# Mutating a minibinder against a DinB-like protein

The target is a DinB-like domain-containing protein from Acidobacteriota.

Target sequence: MADLHATIVSSLSERYQMLADTIHELAAPLSDDQFWRRPFPFGNSFGHLLLHLAGNLNYYIGAQIAGTGYVRDRDREFTEKDRPSKADVLKRFDDAIALVRQTITQQAADDWAKPYSAAREEDAANRFNVVLRCCTHLHHHVGQMMYLANGVKILQP

Starting minibinder: NEQAQRLLDMLQAEAAMLQSDLDSGALKSPRAIMYAEAKLSGARHNIRMIKRNYFGEDSEDDN

Folding the sequences together gives this model.
């Protein structure tokens, strides 16, 4: 019989990596200028969403589960004006994904049910819930990134 | 706004196509299914944002 805990760990870890791999594929053809461009009159750039994903994972999983001490500046994830390079932001994201996958691997079976609460996730209930929510949140933004990378055009007013 | 309406129509047609692909069982691999689900989510997000910004409808915030 396959161990349920091992199945949970491998399934979550593989999903996070699959989504990260997709982000790299989407980012690869983008220049640094395109990476920071907002192709719609609404919404974000690819770069800002990637900063947001790194901040989200570093906070909800890094600080709040792994105890890293990460201090999140959520507003700056959407307002960053310094435009660090695509390579730099991807490295920050990859470090966050590696931390998430390491944290998942380090959970014992009974850790998943441990109580969890954090800013803007006061109702998450337990560790499994927030790790799952962060994965679905990552998936959601990958979808947004698909349209940002493809550059769906909108006529300027 | 004609351009916003054209983009909305395009996104709605794409969302319908993606939903059909997912419902039909044509997508076999976990990666292809994940990709289509993510793209459908992205299309629906953009539909909401167009409606909010050009048609006065509410939308949700994100964590």
């Amino acid at each position: 019989m396959a161990d349920l805990h091992a199945t949970i760990v491998s399934s979550l870890s593989e999903r996070y990596q699959m989504l990260a791999d997709t982000i790299h594929e989407l980012a690869a053809p983008l220049s640094d200028d395109q990476f920071w461009r907002r192709p719609f009159p609404f919404g974000n750039s690819f770069g800002h969403l990637l900063l947001h994903l790194a901040g989200n994972l570093n906070y909800y999983i890094g600080a709040q589960i792994a105890g890293t001490g990460y201090v999140r500046d959520r507003d700056r994830e959407f307002t960053e004006k310094d435009r660090p390079s695509k390579a730099d932001v991807l490295k920050r994201f990859d470090d966050a994904i590696a931390l998430v996958r390491q944290t998942i691997t380090q959970q014992a079976a009974d850790d998943w049910a441990k109580p969890y609460s954090a800013a803007r996730e006061e109702d998450a209930a337990n560790r499994f819930n927030v790790v799952l929510r962060c994965c679905t949140h990552l998936h959601h933004h990958v979808g947004q990134m698909m349209y940002l990378a493809n550059g769906v055009k909108i006529l300027q007013p | 706004n004609e351009q916003a309406q054209r983009l909305l129509d395009m996104l709605q047609a794409e969302a319908a196509m993606l939903q059909s692909d997912l419902d039909s069982g044509a997508l076999k691999s976990p990666r292809a299914i994940m990709y289509a689900e993510a793209k459908l989510s992205g299309a629906r997000h953009n539909i909401r944002m167009i409606k909010r910004n050009y048609f006065g409808e509410d939308s949700e915030d994100d964590n």

All structures and binding changes described here are computed predictions, not measurements.

## 1. Positions 45 and 53

Changing the binder's histidine 45 to tyrosine and asparagine 53 to threonine is predicted to help binding. In helix 2, His45 lies against target His140 and Gln144 and hydrogen bonds to the latter, whereas Tyr45 keeps only the Gln144 packing. Position 53 merely grazes the target loop around Phe42, before and after. These contacts do not explain the gain, and neither mutation can be credited alone. Both are carried forward.

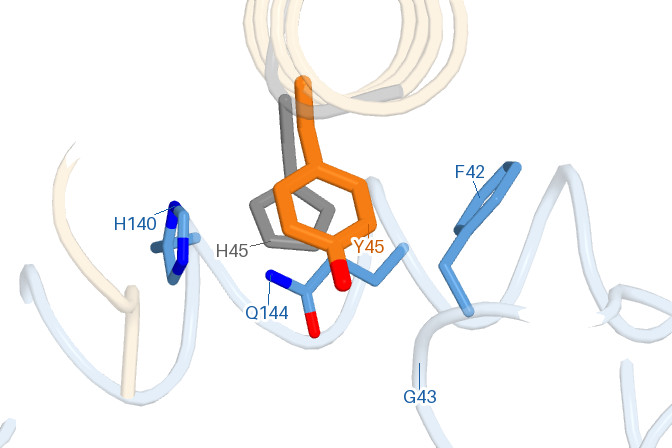
Histidine 45 to tyrosine, with the old side chain gray, the new one orange, and target Phe42, His140 and Gln144 blue. Each close-up shows one of several predicted models, with close polar atoms joined by dashes; the text follows the consensus of the predictions, so the two can differ.

## 2. Position 11

Mutating leucine 11 to glutamate severely compromises predicted affinity relative to the best design so far. Leu11, in binder helix 1, rests against target Tyr147, and the mutant cannot be placed reliably on the target. A charged carboxylate is probably a poor substitute for a hydrocarbon beside this aromatic ring. Leucine stays.

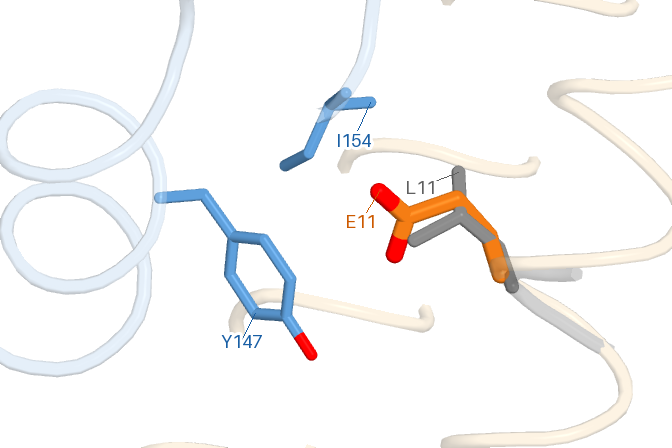
Leucine 11 to glutamate, overlaid on the earlier pose beside target Tyr147 and Ile154.

## 3. Position 7

The computed effect of leucine 7 to alanine on binding is positive. Leu7 reaches from helix 1 to target Ile154 and Leu155, while Ala7 makes no persistent contact. Losing packing does not itself explain an improvement, but it suggests that this hydrophobic contact is dispensable. The mutation is kept.

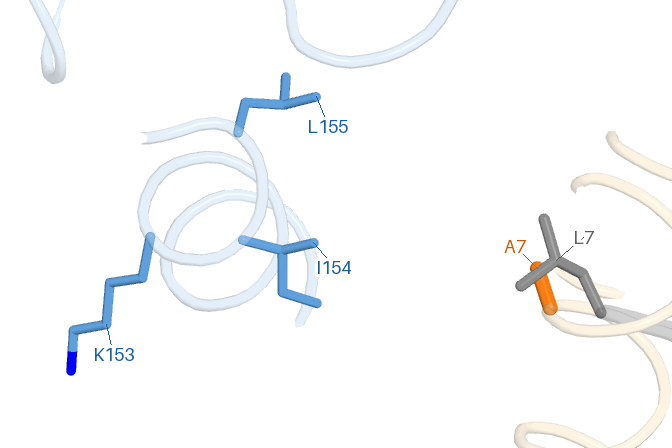
Leucine 7 to alanine, near target Lys153, Ile154 and Leu155.

## 4. Positions 38 and 49

In modelled binding, the mutant combining alanine 38 to aspartate and methionine 49 to glutamate is greatly impaired. Ala38 nestles against target His139 and Met146, with a backbone hydrogen bond to His139, and Met49, farther along helix 2, covers target Phe42. No dependable complex emerges with the two acids, perhaps because burying either charge costs too much. Both are discarded.

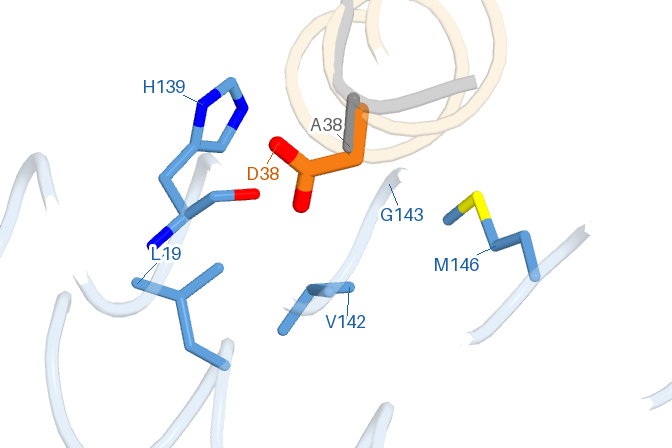
Alanine 38 to aspartate, overlaid on the earlier pose among target His139, Val142, Gly143 and Met146.

## 5. Positions 41 and 43

Changing serine 41 to glutamate and alanine 43 to leucine is expected to hurt binding badly. In helix 2 of the best design so far, Ser41 brushes target His140 and Ala43 sits against target Tyr147. The mutant's placement is uncertain. Both replacements are larger and may crowd the interface, although their effects cannot be separated here. Neither is kept.

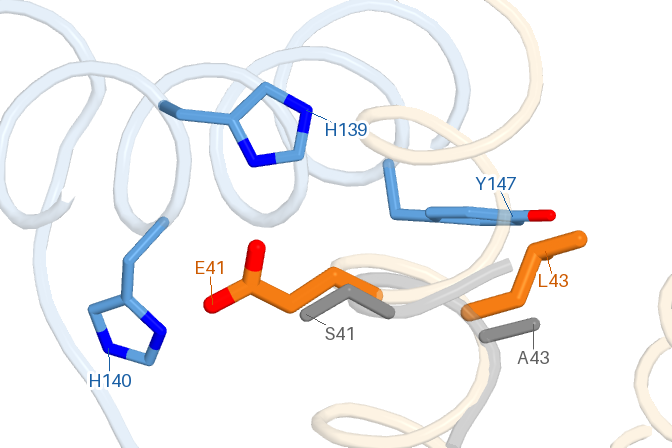
Serine 41 to glutamate and alanine 43 to leucine, overlaid on the earlier pose with target His139, His140 and Tyr147.

## 6. Positions 34 and 39

Together, methionine 34 to glycine and lysine 39 to glutamate sharply compromise computed affinity. Met34 fits against target Met18, Leu19 and His139, while Lys39 lies along target Met146 and Tyr147. The mutant has no convincing bound arrangement and is dropped. Glycine removes a hydrophobic side chain and may loosen helix 2, and glutamate shortens a side chain while reversing its charge. Either could be responsible.

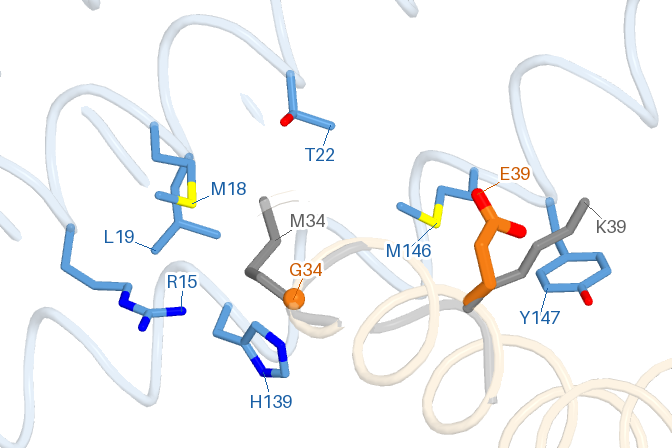
Methionine 34 to glycine and lysine 39 to glutamate, overlaid on the earlier pose with target Met18, Leu19, His139, Met146 and Tyr147.

## 7. Position 31

The predicted effect of arginine 31 to lysine on binding is roughly neutral. Both side chains lean on target Met18 from the start of helix 2, and lysine adds a salt bridge to target Glu25. That brings no clear advantage, possibly because arginine can form the same bridge, as it does in the starting design. Arg31 remains.

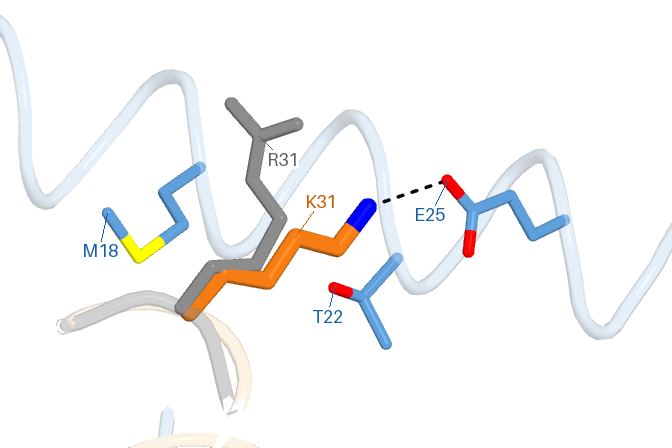
Arginine 31 to lysine, beside target Met18, Thr22 and Glu25.

## 8. Positions 35 and 38

With tyrosine 35 to asparagine and alanine 38 to aspartate, modelled binding is severely impaired. Tyr35 spans target Thr22 and Met146, one helical turn from where Ala38 meets target His139 and Met146. The mutant cannot be positioned with confidence and is set aside. Asp38 also appears in mutant 4, making it a suspect, but the loss of the aromatic ring may matter too.

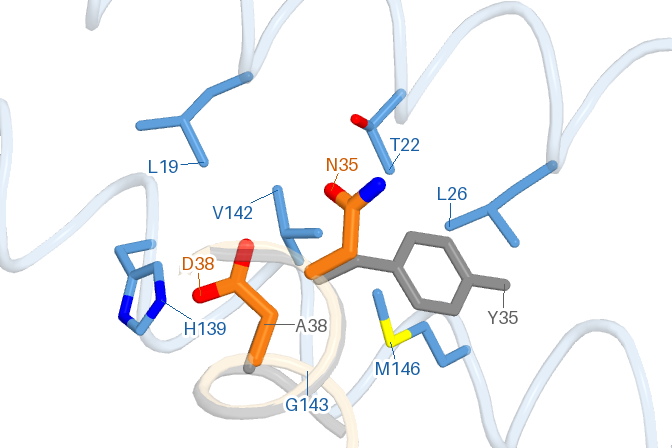
Tyrosine 35 to asparagine and alanine 38 to aspartate, overlaid on the earlier pose with target Thr22, His139 and Met146.

## 9. Position 45

The tyrosine 45 to leucine change greatly hurts predicted binding. Leu45 keeps tyrosine's contact with target Gln144 and adds target His140. Elsewhere, binder Asn46 and Asp62 gain hydrogen bonds to target Gln144 and His52, respectively, but binder Met34 loses its packing against His139, and Met49 against Phe42. Those losses may outweigh the gains, so new hydrogen bonds alone are a poor guide. Tyrosine is retained.

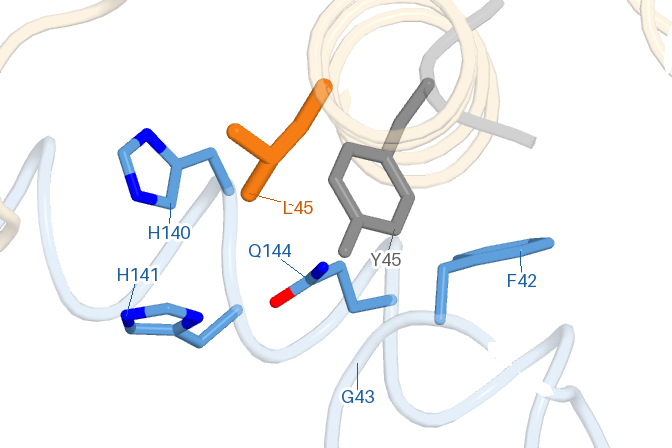
Tyrosine 45 to leucine, near target Phe42, His140 and Gln144.

## 10. Positions 11 and 54

Mutating leucine 11 to phenylalanine and tyrosine 54 to alanine boosts predicted affinity. Phe11 preserves leucine's contact with target Tyr147 and also reaches target Phe40, while Ala54 gives up tyrosine's contact with target Pro41. Along helix 2, Ser41 gains a hydrogen bond to target His140 and Tyr45 adds packing against target Phe42 and His140, though Ala38 loses its packing against target His139.

An aromatic cluster around Phe11 is a plausible explanation, but neither mutation is tested alone. Both enter the best design so far.

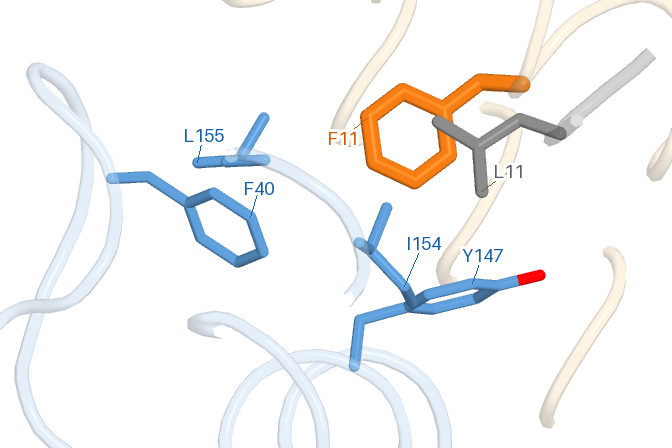
Leucine 11 to phenylalanine, among target Phe40, Tyr147, Ile154 and Leu155.

## 11. Positions 37 and 45

The effect of glutamate 37 to glutamine plus tyrosine 45 to alanine on computed binding is strongly negative. Glu37 only skims target His139, whereas Tyr45 now engages target Phe42, His140 and Gln144. No reliable placement is found for the mutant. Removing the large ring seems the likelier cause, though Gln37 may contribute. Neither mutation is adopted.

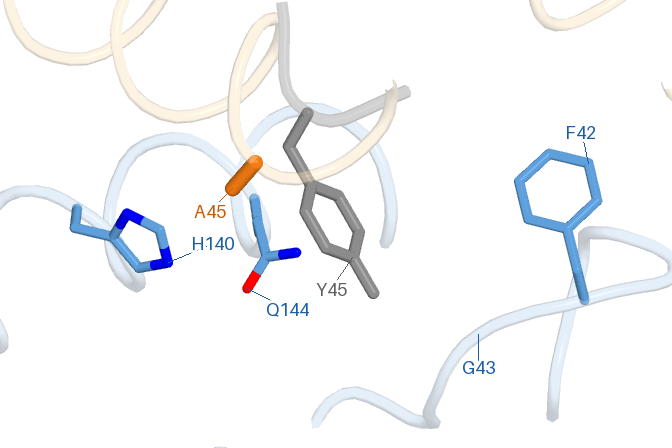
Tyrosine 45 to alanine, with target Phe42, His140 and Gln144.

## 12. Positions 61 and 62

In predicted binding, the mutant carrying aspartate 61 to glutamine and aspartate 62 to asparagine is impaired. In the binder's tail, position 61 has no lasting target contact in either form, and Asn62 loses aspartate's faint contacts with target His140, His141 and Gln144. Binder Ala38 regains packing against His139, but Tyr45 leaves target His140. A backbone hydrogen bond between binder Asn63 and target Arg74 also disappears. The tail's negative charge may suit this basic neighbourhood, and both aspartates stay.

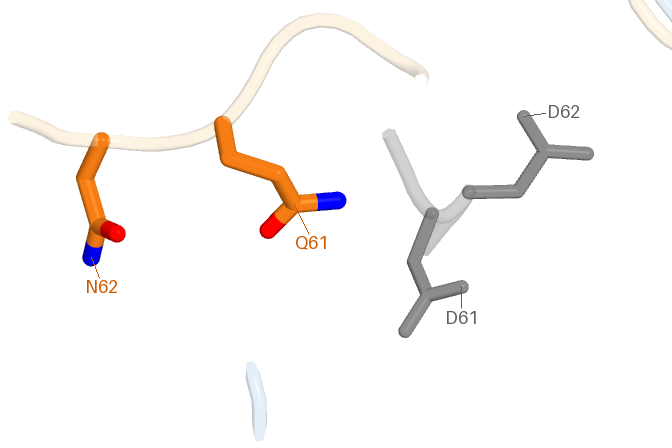
Aspartate 61 to glutamine and aspartate 62 to asparagine, with the old binder overlaid on the new pose and no target residue near enough to draw.

## 13. Position 45

Changing tyrosine 45 to phenylalanine is predicted to hurt binding severely. The ring still meets target Phe42 and Gln144 but no longer reaches His140. Only a hydroxyl is removed, which suggests that its reach or polarity matters, although no hydrogen bond from it is modelled. Leucine and alanine also lack a polar group, whereas the original histidine has a polar ring. Tyr45 stays.

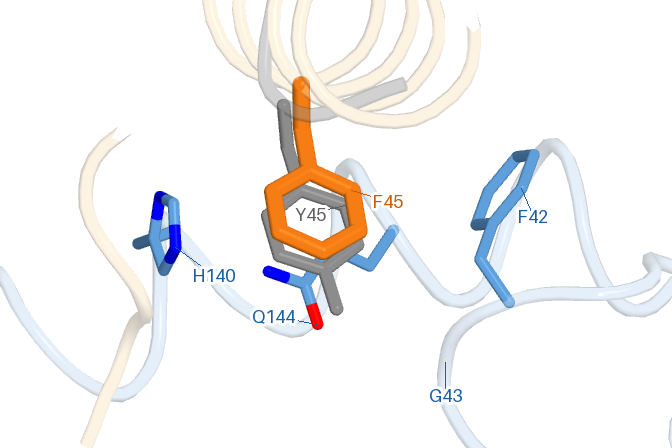
Tyrosine 45 to phenylalanine, beside target Phe42, His140 and Gln144.

## 14. Positions 38 and 63

The mutations alanine 38 to tyrosine and asparagine 63 to glutamine heavily compromise expected affinity. Ala38 lies close against target Met146, with its backbone hydrogen bond to His139, and the terminal Asn63 has a backbone hydrogen bond to target Arg74. The mutant yields no trustworthy complex and is rejected. Since glutamine could preserve a backbone interaction, crowding by Tyr38 is the more plausible cause, though it is not isolated.

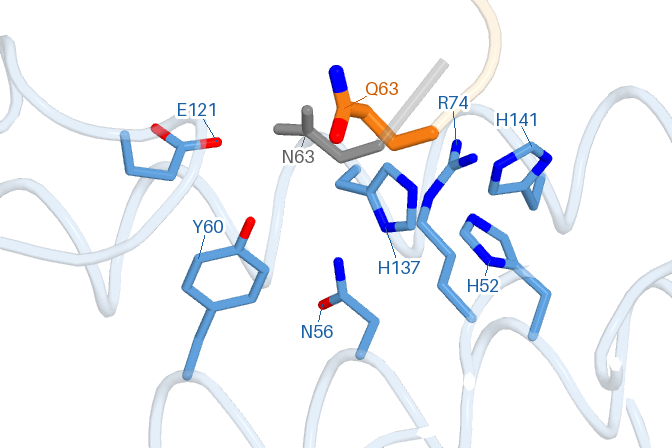
Asparagine 63 to glutamine, with target His52, Arg74, Glu121 and His141.

## 15. Positions 14 and 31

The modelled effect of glutamate 14 to isoleucine and arginine 31 to glycine on binding is strongly negative. Glu14, in helix 1, both touches and hydrogen bonds to target Tyr147, which Ile14 scarcely reaches. Gly31 loses arginine's packing against target Met18 and the salt bridge it makes to Glu25 in the best design so far. Binder Ser41 and Tyr45 also disengage from target His140, and a new backbone hydrogen bond between binder Lys39 and Tyr147 apparently cannot compensate. Both mutations are discarded.

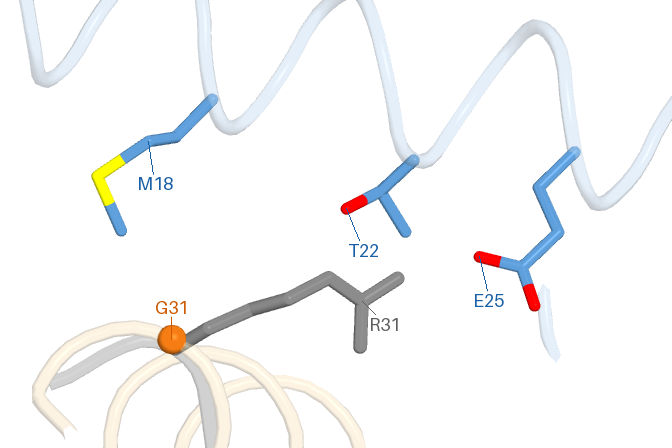
Arginine 31 to glycine, near target Met18, Thr22 and Glu25.

## 16. Position 41

With serine 41 to glutamate alone, predicted binding is greatly impaired. Ser41 hydrogen bonds to target His140, while the mutant has no well-defined position on the target. Glutamate is probably too long, or too costly to bury, where a small hydroxyl fits. This mutation could therefore account for the result of mutant 5, leaving the effect of Leu43 unknown. Serine is kept.

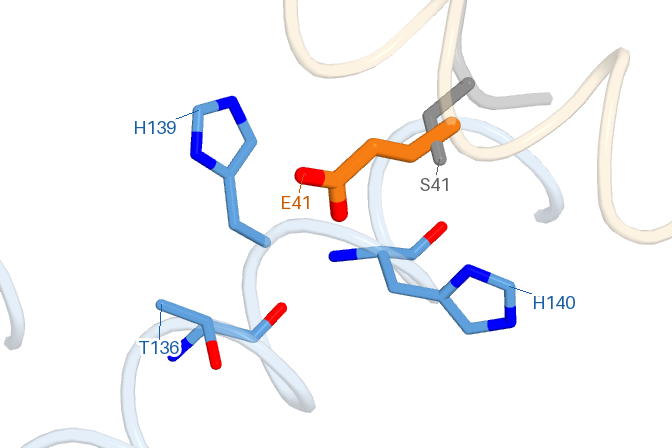
Serine 41 to glutamate, beside target Thr136, His139 and His140.

## The final design and what the target favors

The best design overall is mutant 10, whose predicted binding is far better than that of the starting design, with a confidently modelled interface. It carries leucine 7 to alanine, leucine 11 to phenylalanine, histidine 45 to tyrosine, asparagine 53 to threonine and tyrosine 54 to alanine.

Final sequence: NEQAQRALDMFQAEAAMLQSDLDSGALKSPRAIMYAEAKLSGARYNIRMIKRTAFGEDSEDDN

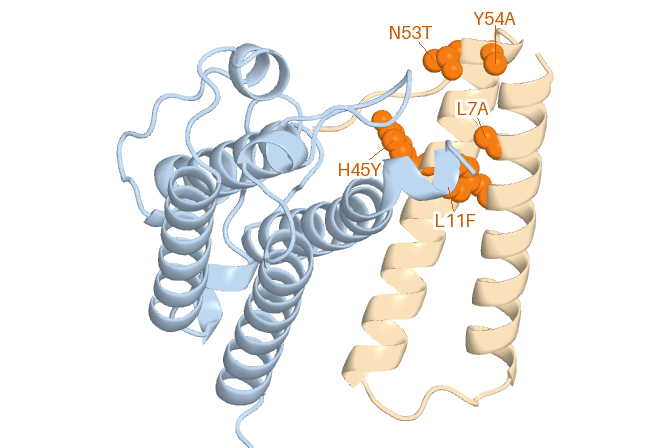
The whole final complex, with the target pale blue, the binder pale orange and the side chains that differ from the start as orange spheres.

The predictions favor a binder whose second helix carries most of the interface. Large side chains with nonpolar surfaces, Met34, Tyr35 and Lys39, cover the target patch formed by Met18, Leu19, Thr22, Met146 and Tyr147. Small ones, Ala38, Ser41 and Ala43, sit against target His139, His140 and Tyr147. Tyrosine is the preferred residue among those tried at position 45, where it joins binder Asn46, Met49 and Ile50 around target Phe42. Position 31 accepts either arginine or lysine opposite target Glu25.

In helix 1, the favored design offers target Tyr147 a hydrophobic residue at position 11 and a hydrogen bond partner at 14, while alanine suffices at 7. The tail fares better when acidic.

The predictions argue most directly against glutamate at binder positions 11 and 41, and against leucine or phenylalanine at 45. Paired mutations suggest, less firmly, avoiding charge or bulk at 38, acids at 39 and 49, and the loss of large side chains at 31, 34 and 35.